# Nanobody substitutions against a bacterial MPN domain-containing protein

Target, a bacterial MPN domain-containing protein: MAEMRFLDREHFRVMLLNTKNQVLRIETVSIGTLSSSQVHPRELFKFAVKNSAAAIILVHNHPSGEPTPSREDIDITGRLADAGKIMGIEVLDHIIIGDGKFVSFKEKGLL

Starting nanobody, numbered sequentially like the target: QVQLQESGGGLVQAGGSLRLSCAASGNISNIVKMGWYRQAPGKEREFVAAILWDGSTNYADSVKGRFTISRDNAKNTVYLQMNSLKPEDTAVYYCASLGRDYWGQGTQVTVSS

Backbone model:
């Protein structure tokens, strides 16, 4: 799995997991400031279903190095988690990567 | 499902050190996040530390500077080095992956004053 902390733009990626929580595949969903208009549950879960994902993890970086979630990060995560419950493909976490540190939505109680 | 086994707990005096181990039955290089959690009697389980695939770490404020999480990919093992232990660190310590509750039996850490 490639490092994301050095990317100079925001990359939003989905990691598709098998039943052992090992990464099957990584897909870049958008590049640039995270926006609900660029992240569509239908397309993300279509990709997850096509690739037989048991679960997914959302990951993106903050080029500033500060991993604190924005309001948009929280809103998008909630919508994707709700869609995952309906689709039967759980969103296990959303990880925001800073410079040598990270935030986990699961650990912060935001997911 | 990856099986996780905690070990290394015990009784130690305040100010002492312990190293906990979390051995995985499968390859951990493909696991996004590994972490340690703890639960004291009568309290909710709380986050202690986590490490990502790229070596990035996160610590609870109560253990920052005293505890160090690390991983050894060759041994498929994650460690928690606990220094300057306090009675407040007394708990059952659990290893988990990705924040899902793949909890084993845990390992008891008891810090006497």
């Amino acid at each position: 799995m490639a490092e994301m902390r050095f990317l100079d733009r925001e990359h939003f990626r989905v990691m598709l997991l098998n039943t052992k929580n090992q990464v099957l595949r990584i897909e870049t969903v958008s590049i640039g400031t995270l926006s609900s208009s660029q992240v569509h549950p239908r397309e993300l879960f279509k990709f997850a279903v096509k690739n037989s994902a048991a679960a997914i993890i959302l990951v993106h970086n903050h080029p500033s190095g500060e991993p604190t979630p924005s309001r948009e990060d929280i809103d998008i995560t909630g919508r994707l988690a709700d869609a995952g419950k309906i689709m039967g493909i759980e969103v296990l976490d959303h990880i925001i990567i800073g410079d040598g540190k990270f935030v986990s939505f699961k650990e912060k109680g935001l997911l | 499902q990856v099986q996780l086994q905690e070990s290394g707990g015990g009784l130690v005096q305040a100010g002492g050190s312990l190293r906990l181990s979390c051995a995985a039955s499968g390859n951990i290089s493909n696991i996004v996040k590994m972490g340690w959690y703890r639960q004291a009697p009568g309290k909710e389980r709380e986050f202690v530390a986590a490490i990502l695939w790229d070596g990035s770490t996160n610590y609870a404020d109560s253990v920052k500077g005293r505890f160090t999480i690390s991983r050894d990919n060759a041994k498929n093992t994650v460690y928690l080095q606990m220094n300057s232990l306090k009675p407040e660190d007394t708990a059952v310590y659990y290893c988990a992956s990705l924040g899902r509750d793949y909890w084993g039996q845990g390992t008891q850490v008891t810090v006497s004053s």

Every structure and binding outcome here is computed, not measured.

## L52F and W53D

Should we keep or cut L52F and W53D? Cut; predicted binding falls far below that of the template, the best design so far. In CDR2, L52 rests on the target's I95, I97 and F102, while W53 covers its M1, M15 and I97. The variant cannot be placed reliably. Aspartate probably suits this greasy surface poorly, although phenylalanine's bulk may also matter.

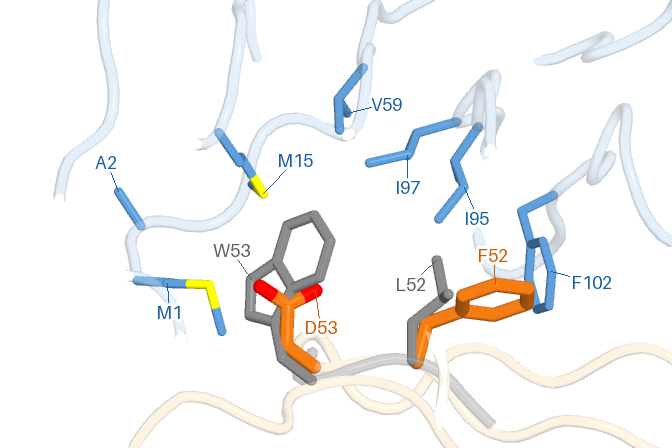
L52F and W53D overlaid on the template's pose, with old side chains gray, new ones orange and target residues, including M15, I95 and F102, blue. Dashes in these pictures mark polar contacts in a single prediction; the text follows the consensus of the predictions, so the two can differ.

## N27S, L52M and D54I

Do N27S, L52M and D54I raise, lower or preserve predicted binding? They lower it sharply, leaving no dependable pose. N27 in CDR1 and D54 in CDR2 only graze the target. Flexible methionine may fit L52's hydrophobic site less well, but its effect is not isolated.

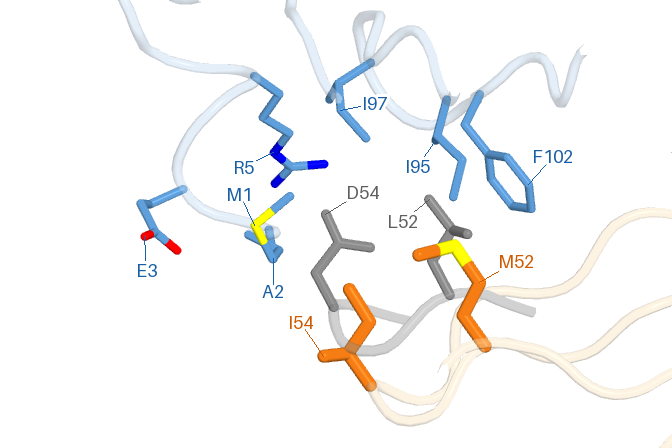
L52M and D54I with target E3, I95, I97 and F102.

## I31T, V32I and K33R

Does predicted binding rise after I31T, V32I and K33R? No, it plunges, and the pose is uncertain. In the template's CDR1, I31 meets target Q22, V32 sits against target M15 and I57, and K33 forms salt bridges with target D93 and E107. Even modest changes in shape may, together, crowd or loosen this loop.

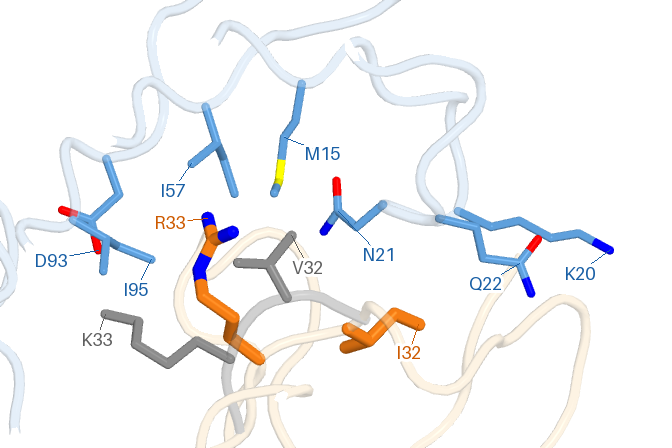
V32I and K33R overlaid on the template's pose, near target M15, I57 and D93.

## I31T, D54E and L98A

What is your call on I31T, D54E and L98A? Cut; modelled binding is far worse, with no trustworthy placement. Alanine shortens the CDR3 leucine that lies against target N21 and I57, and threonine makes the contact with target Q22 more polar. Lost packing is a plausible cause.

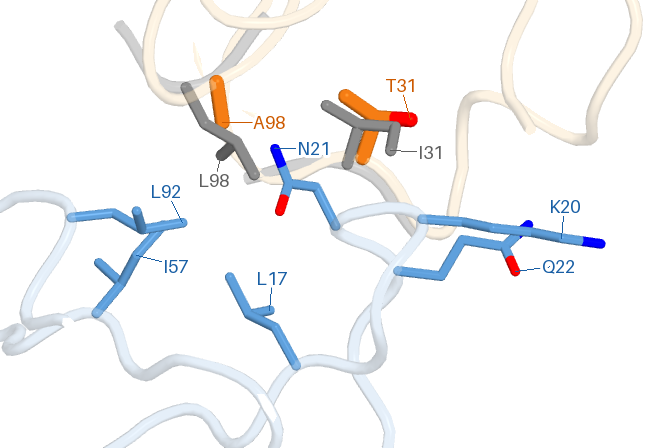
I31T and L98A with target N21, Q22 and I57.

## T57K, N58Y and G99R

How do T57K, N58Y and G99R affect predicted binding? They lower it greatly, and the pose is unresolved. In CDR2, N58 leans on target F102 and T57 skims the same area; G99 in CDR3 has no stable contact. All the replacements are larger, so crowding is possible.

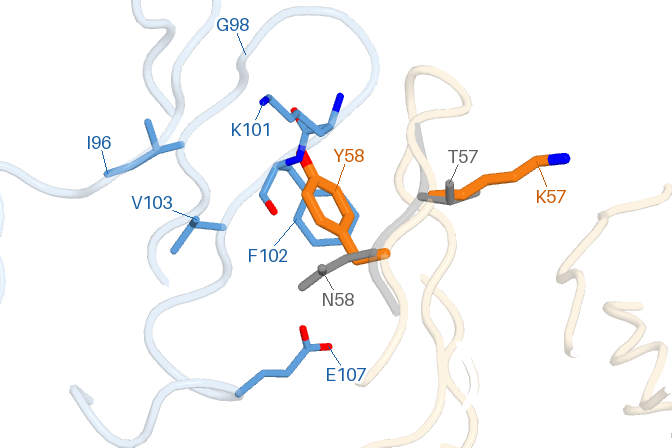
T57K and N58Y overlaid on the template's pose, near target K101, F102 and E107.

## D54F, S56W and D101T

Does predicted binding rise with D54F, S56W and D101T? Yes, and this variant becomes the template. D54 and S56 in CDR2 only brush the target. Now F54 lies against target M1 and A2, and W56 spreads across target A2, R5, I97, G100, K101 and F102. Position 101 in CDR3 has no stable contact either way. The aromatic rings probably help by burying more surface, though no substitution is tested alone.

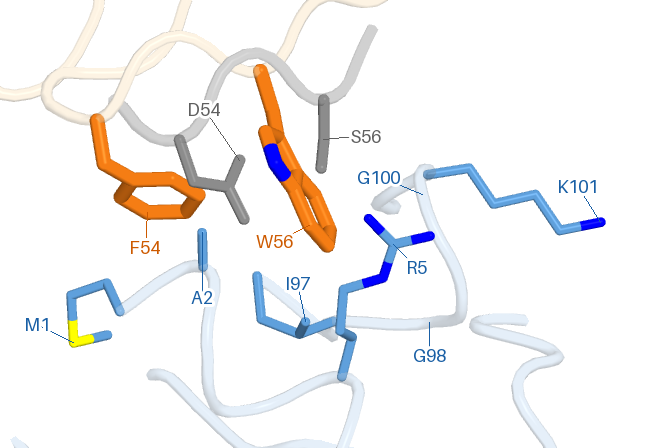
D54F and S56W with target M1, A2, R5, I97 and K101.

## L98T and R100D

Are L98T and R100D worth keeping, or do they make no difference? Predicted binding is about flat, so the template stands. In CDR3, T98 gains a backbone hydrogen bond to target N21 and packing on target I57. Replacing R100 gives up a salt bridge with target E90 and contacts with target N21 and L92, while D100 settles against target K106. Binder V32 also loses contacts, so gains and losses may cancel.

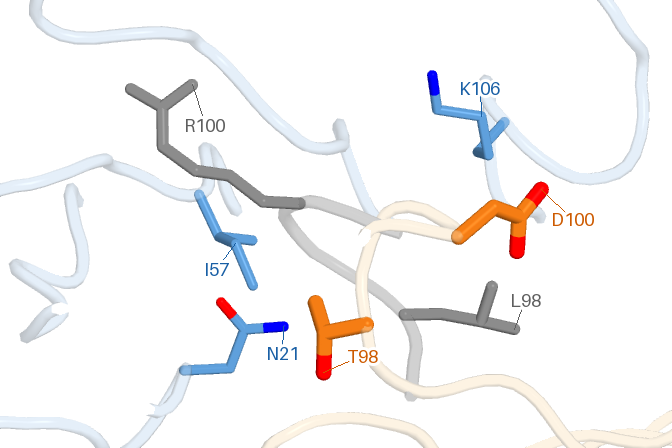
L98T and R100D with target N21, I57 and K106, the template overlaid on the new pose.

## N30S, K33Y and L98F

Consider N30S, K33Y and L98F: which way does predicted binding move? Steeply down, with no reliable pose. N30 in CDR1 contacts target Q22 and V23, while L98 only grazes target N21. Tyrosine cannot reproduce K33's salt bridges to target D93 and E107, which makes it a likely contributor.

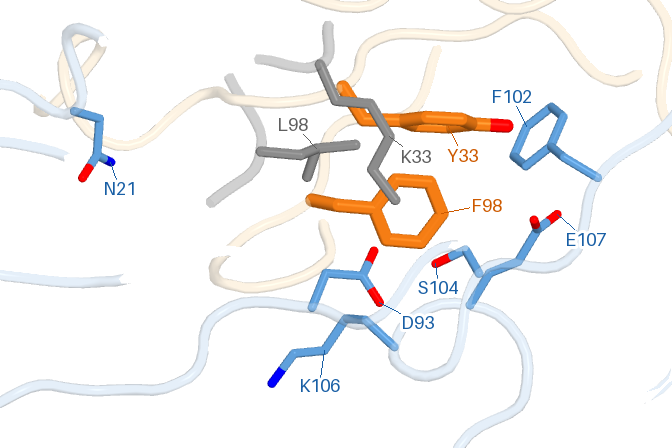
K33Y and L98F with target N21, D93 and E107.

## N58G and Y102F

Is binding predicted to rise after N58G and Y102F? No, it drops heavily, and the placement is doubtful. Binder N58 hydrogen-bonds to target E107 and the backbone of target F102. Binder Y102, in CDR3, hydrogen-bonds to the backbone of target T19. Both substitutions remove polar side-chain groups, suggesting that at least one of these anchors matters.

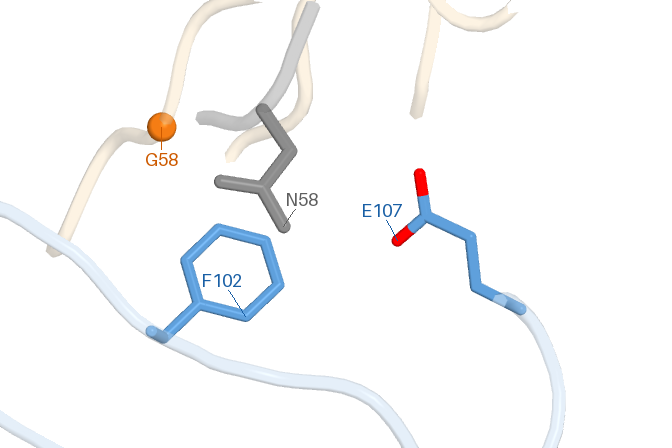
N58G with target F102 and E107.

## L52S, T57S and S97D

Keep or cut L52S, T57S and S97D? Cut; computed binding is much worse, without a settled pose. Serine offers little to replace L52's packing on target I95 and F102. Aspartate brings charge to where S97, in CDR3, hydrogen-bonds with target N21. Either could matter more than trimming the peripheral T57.

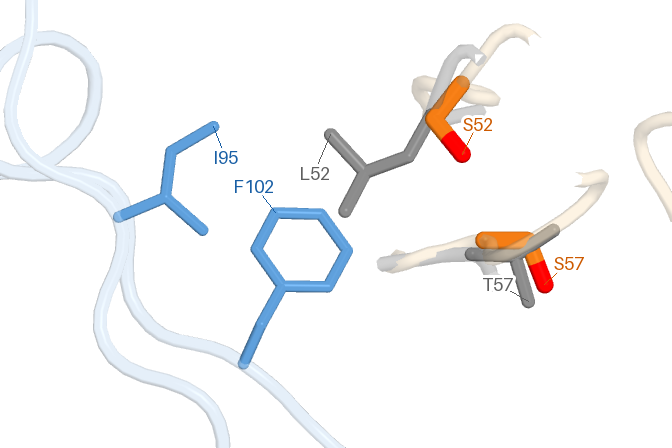
L52S and T57S overlaid on the template's pose, near target I95 and F102.

## S97G, G99A and R100N

Do S97G, G99A and R100N raise, lower or preserve modelled binding? They lower it greatly, and the nanobody shifts. A99 gains contact with target L92, D93 and K106, but the hydrogen bonds from binder positions 97 and 100 to target N21 disappear, as does the salt bridge to target E90. Binder V2 and N30 also lose their hold on the target's K20–V23 loop, which the new packing apparently cannot offset.

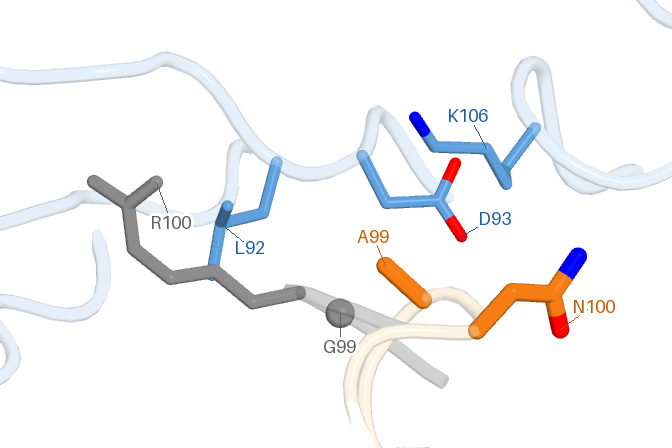
G99A and R100N with target L92, D93 and K106, the template overlaid on the new pose.

## G26M and R100D

Does predicted binding rise with G26M and R100D? Yes, and both join the template. D100 trades arginine's salt bridge with target E90 for one with target K106. In CDR1, M26 lightly touches target K20 and Q22, where glycine had no stable contact, and binder I31 gains packing on Q22. The new charge pair may help, but R100D with L98T was neutral, so its partner substitution seems to matter.

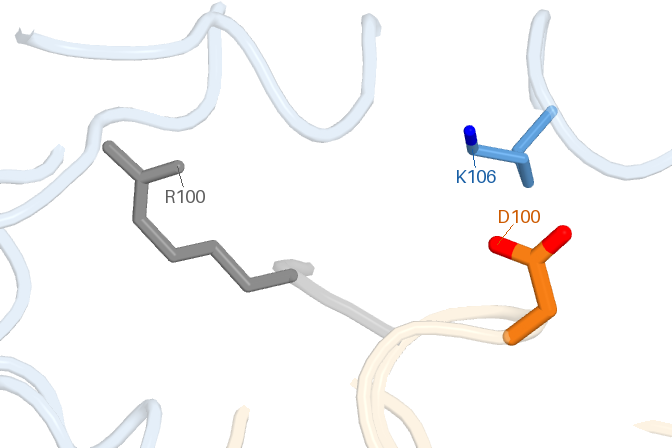
R100D with target K106, the template overlaid on the new pose.

## W53V and T57L

What is your call on W53V and T57L? Cut; predicted binding worsens greatly. W53 covers target M15, V23 and I26, whereas valine makes no lasting contact. L57, like threonine, only skims target F102. Losing the large ring is the likelier cause, consistent with the earlier decline involving W53D.

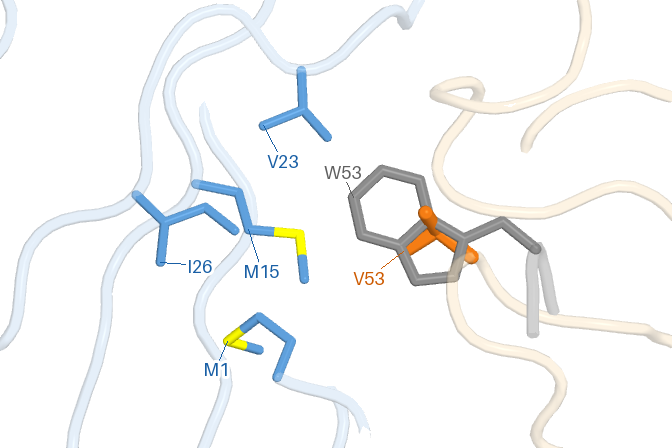
W53V with target M1, M15, V23 and I26.

## N30V and F54Y

What do N30V and F54Y do to predicted binding? They lower it. V30 keeps the packing on target Q22 and the backbone hydrogen bond with target V23, and Y54 still meets target M1 and A2. Binder W53 loses target M15, but the contacts do not clearly explain the decline.

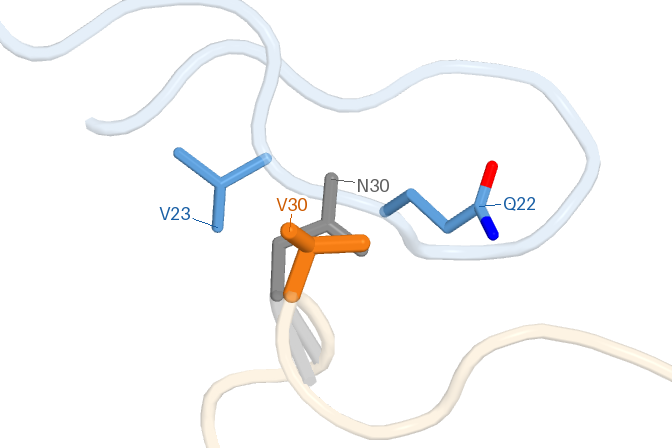
N30V with target Q22 and V23.

## N30L, K33F and L98G

Does modelled binding rise after N30L, K33F and L98G? No, it falls a long way, leaving the pose uncertain. Phenylalanine removes the charge facing target D93 and E107, glycine removes the side chain against target N21 and I57, and leucine changes the group beside target Q22. The effects may compound.

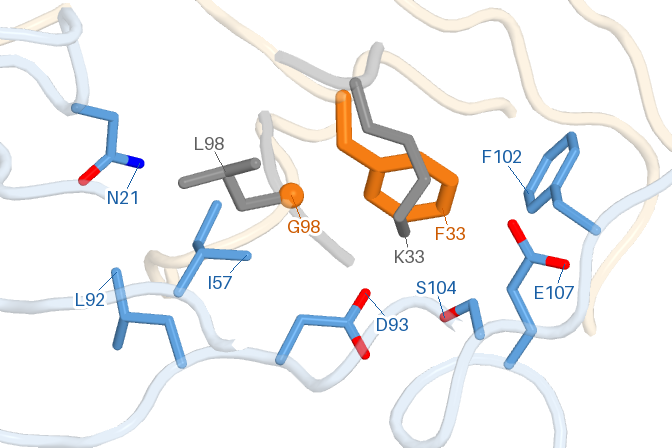
K33F and L98G overlaid on the template's pose, near target N21, I57, D93 and E107.

## K33R, F54N and W56S

Should we keep or cut K33R, F54N and W56S? Cut; predicted binding is far weaker. R33 preserves the salt bridges to target D93 and E107. However, N54 loses the packing on target M1 and A2, and S56 retains only target F102 from tryptophan's broad footprint. This supports the inference that the aromatic pair drove the earlier gain.

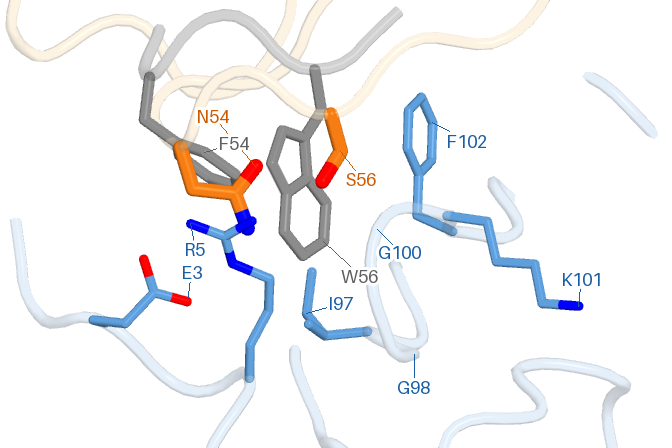
F54N and W56S with target R5, I97, K101 and F102.

## What this target wants from a binder

The best design carries G26M, D54F, S56W, R100D and D101T. It is predicted to bind far better than the start, with a confidently modelled interface.

Final sequence: QVQLQESGGGLVQAGGSLRLSCAASMNISNIVKMGWYRQAPGKEREFVAAILWFGWTNYADSVKGRFTISRDNAKNTVYLQMNSLKPEDTAVYYCASLGDTYWGQGTQVTVSS

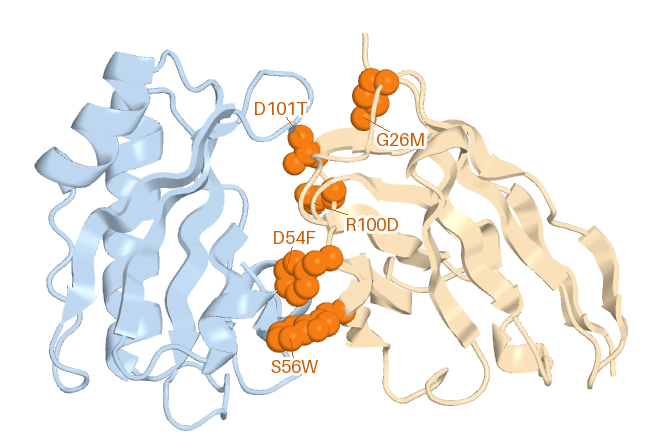
The final complex, with the target pale blue, the binder pale orange and side chains changed from the start as orange spheres.

The predictions favor a hydrophobic CDR2: leucine at 52 against target F102, tryptophan at 53 over target M15, V23 and I26, phenylalanine at 54 against target M1 and A2, and tryptophan at 56 reaching target R5, I97 and F102. In CDR1, compact V32 fits against target M15 and I57.

They also favor complementary charges, with binder K33 facing target D93 and E107, and binder D100, in the design with M26, facing target K106. Binder N58 supplies hydrogen bonds to target F102 and E107. The target's T19–V23 loop is held by hydrogen bonds from binder N27, N30, S97 and Y102, with packing from I31 and L98.

The predictions argue against shrinking the CDR2 aromatics, removing the positive charge at 33, or stripping the polar groups at 58, 97 and 102. Because every trial combines substitutions, these preferences remain inferences.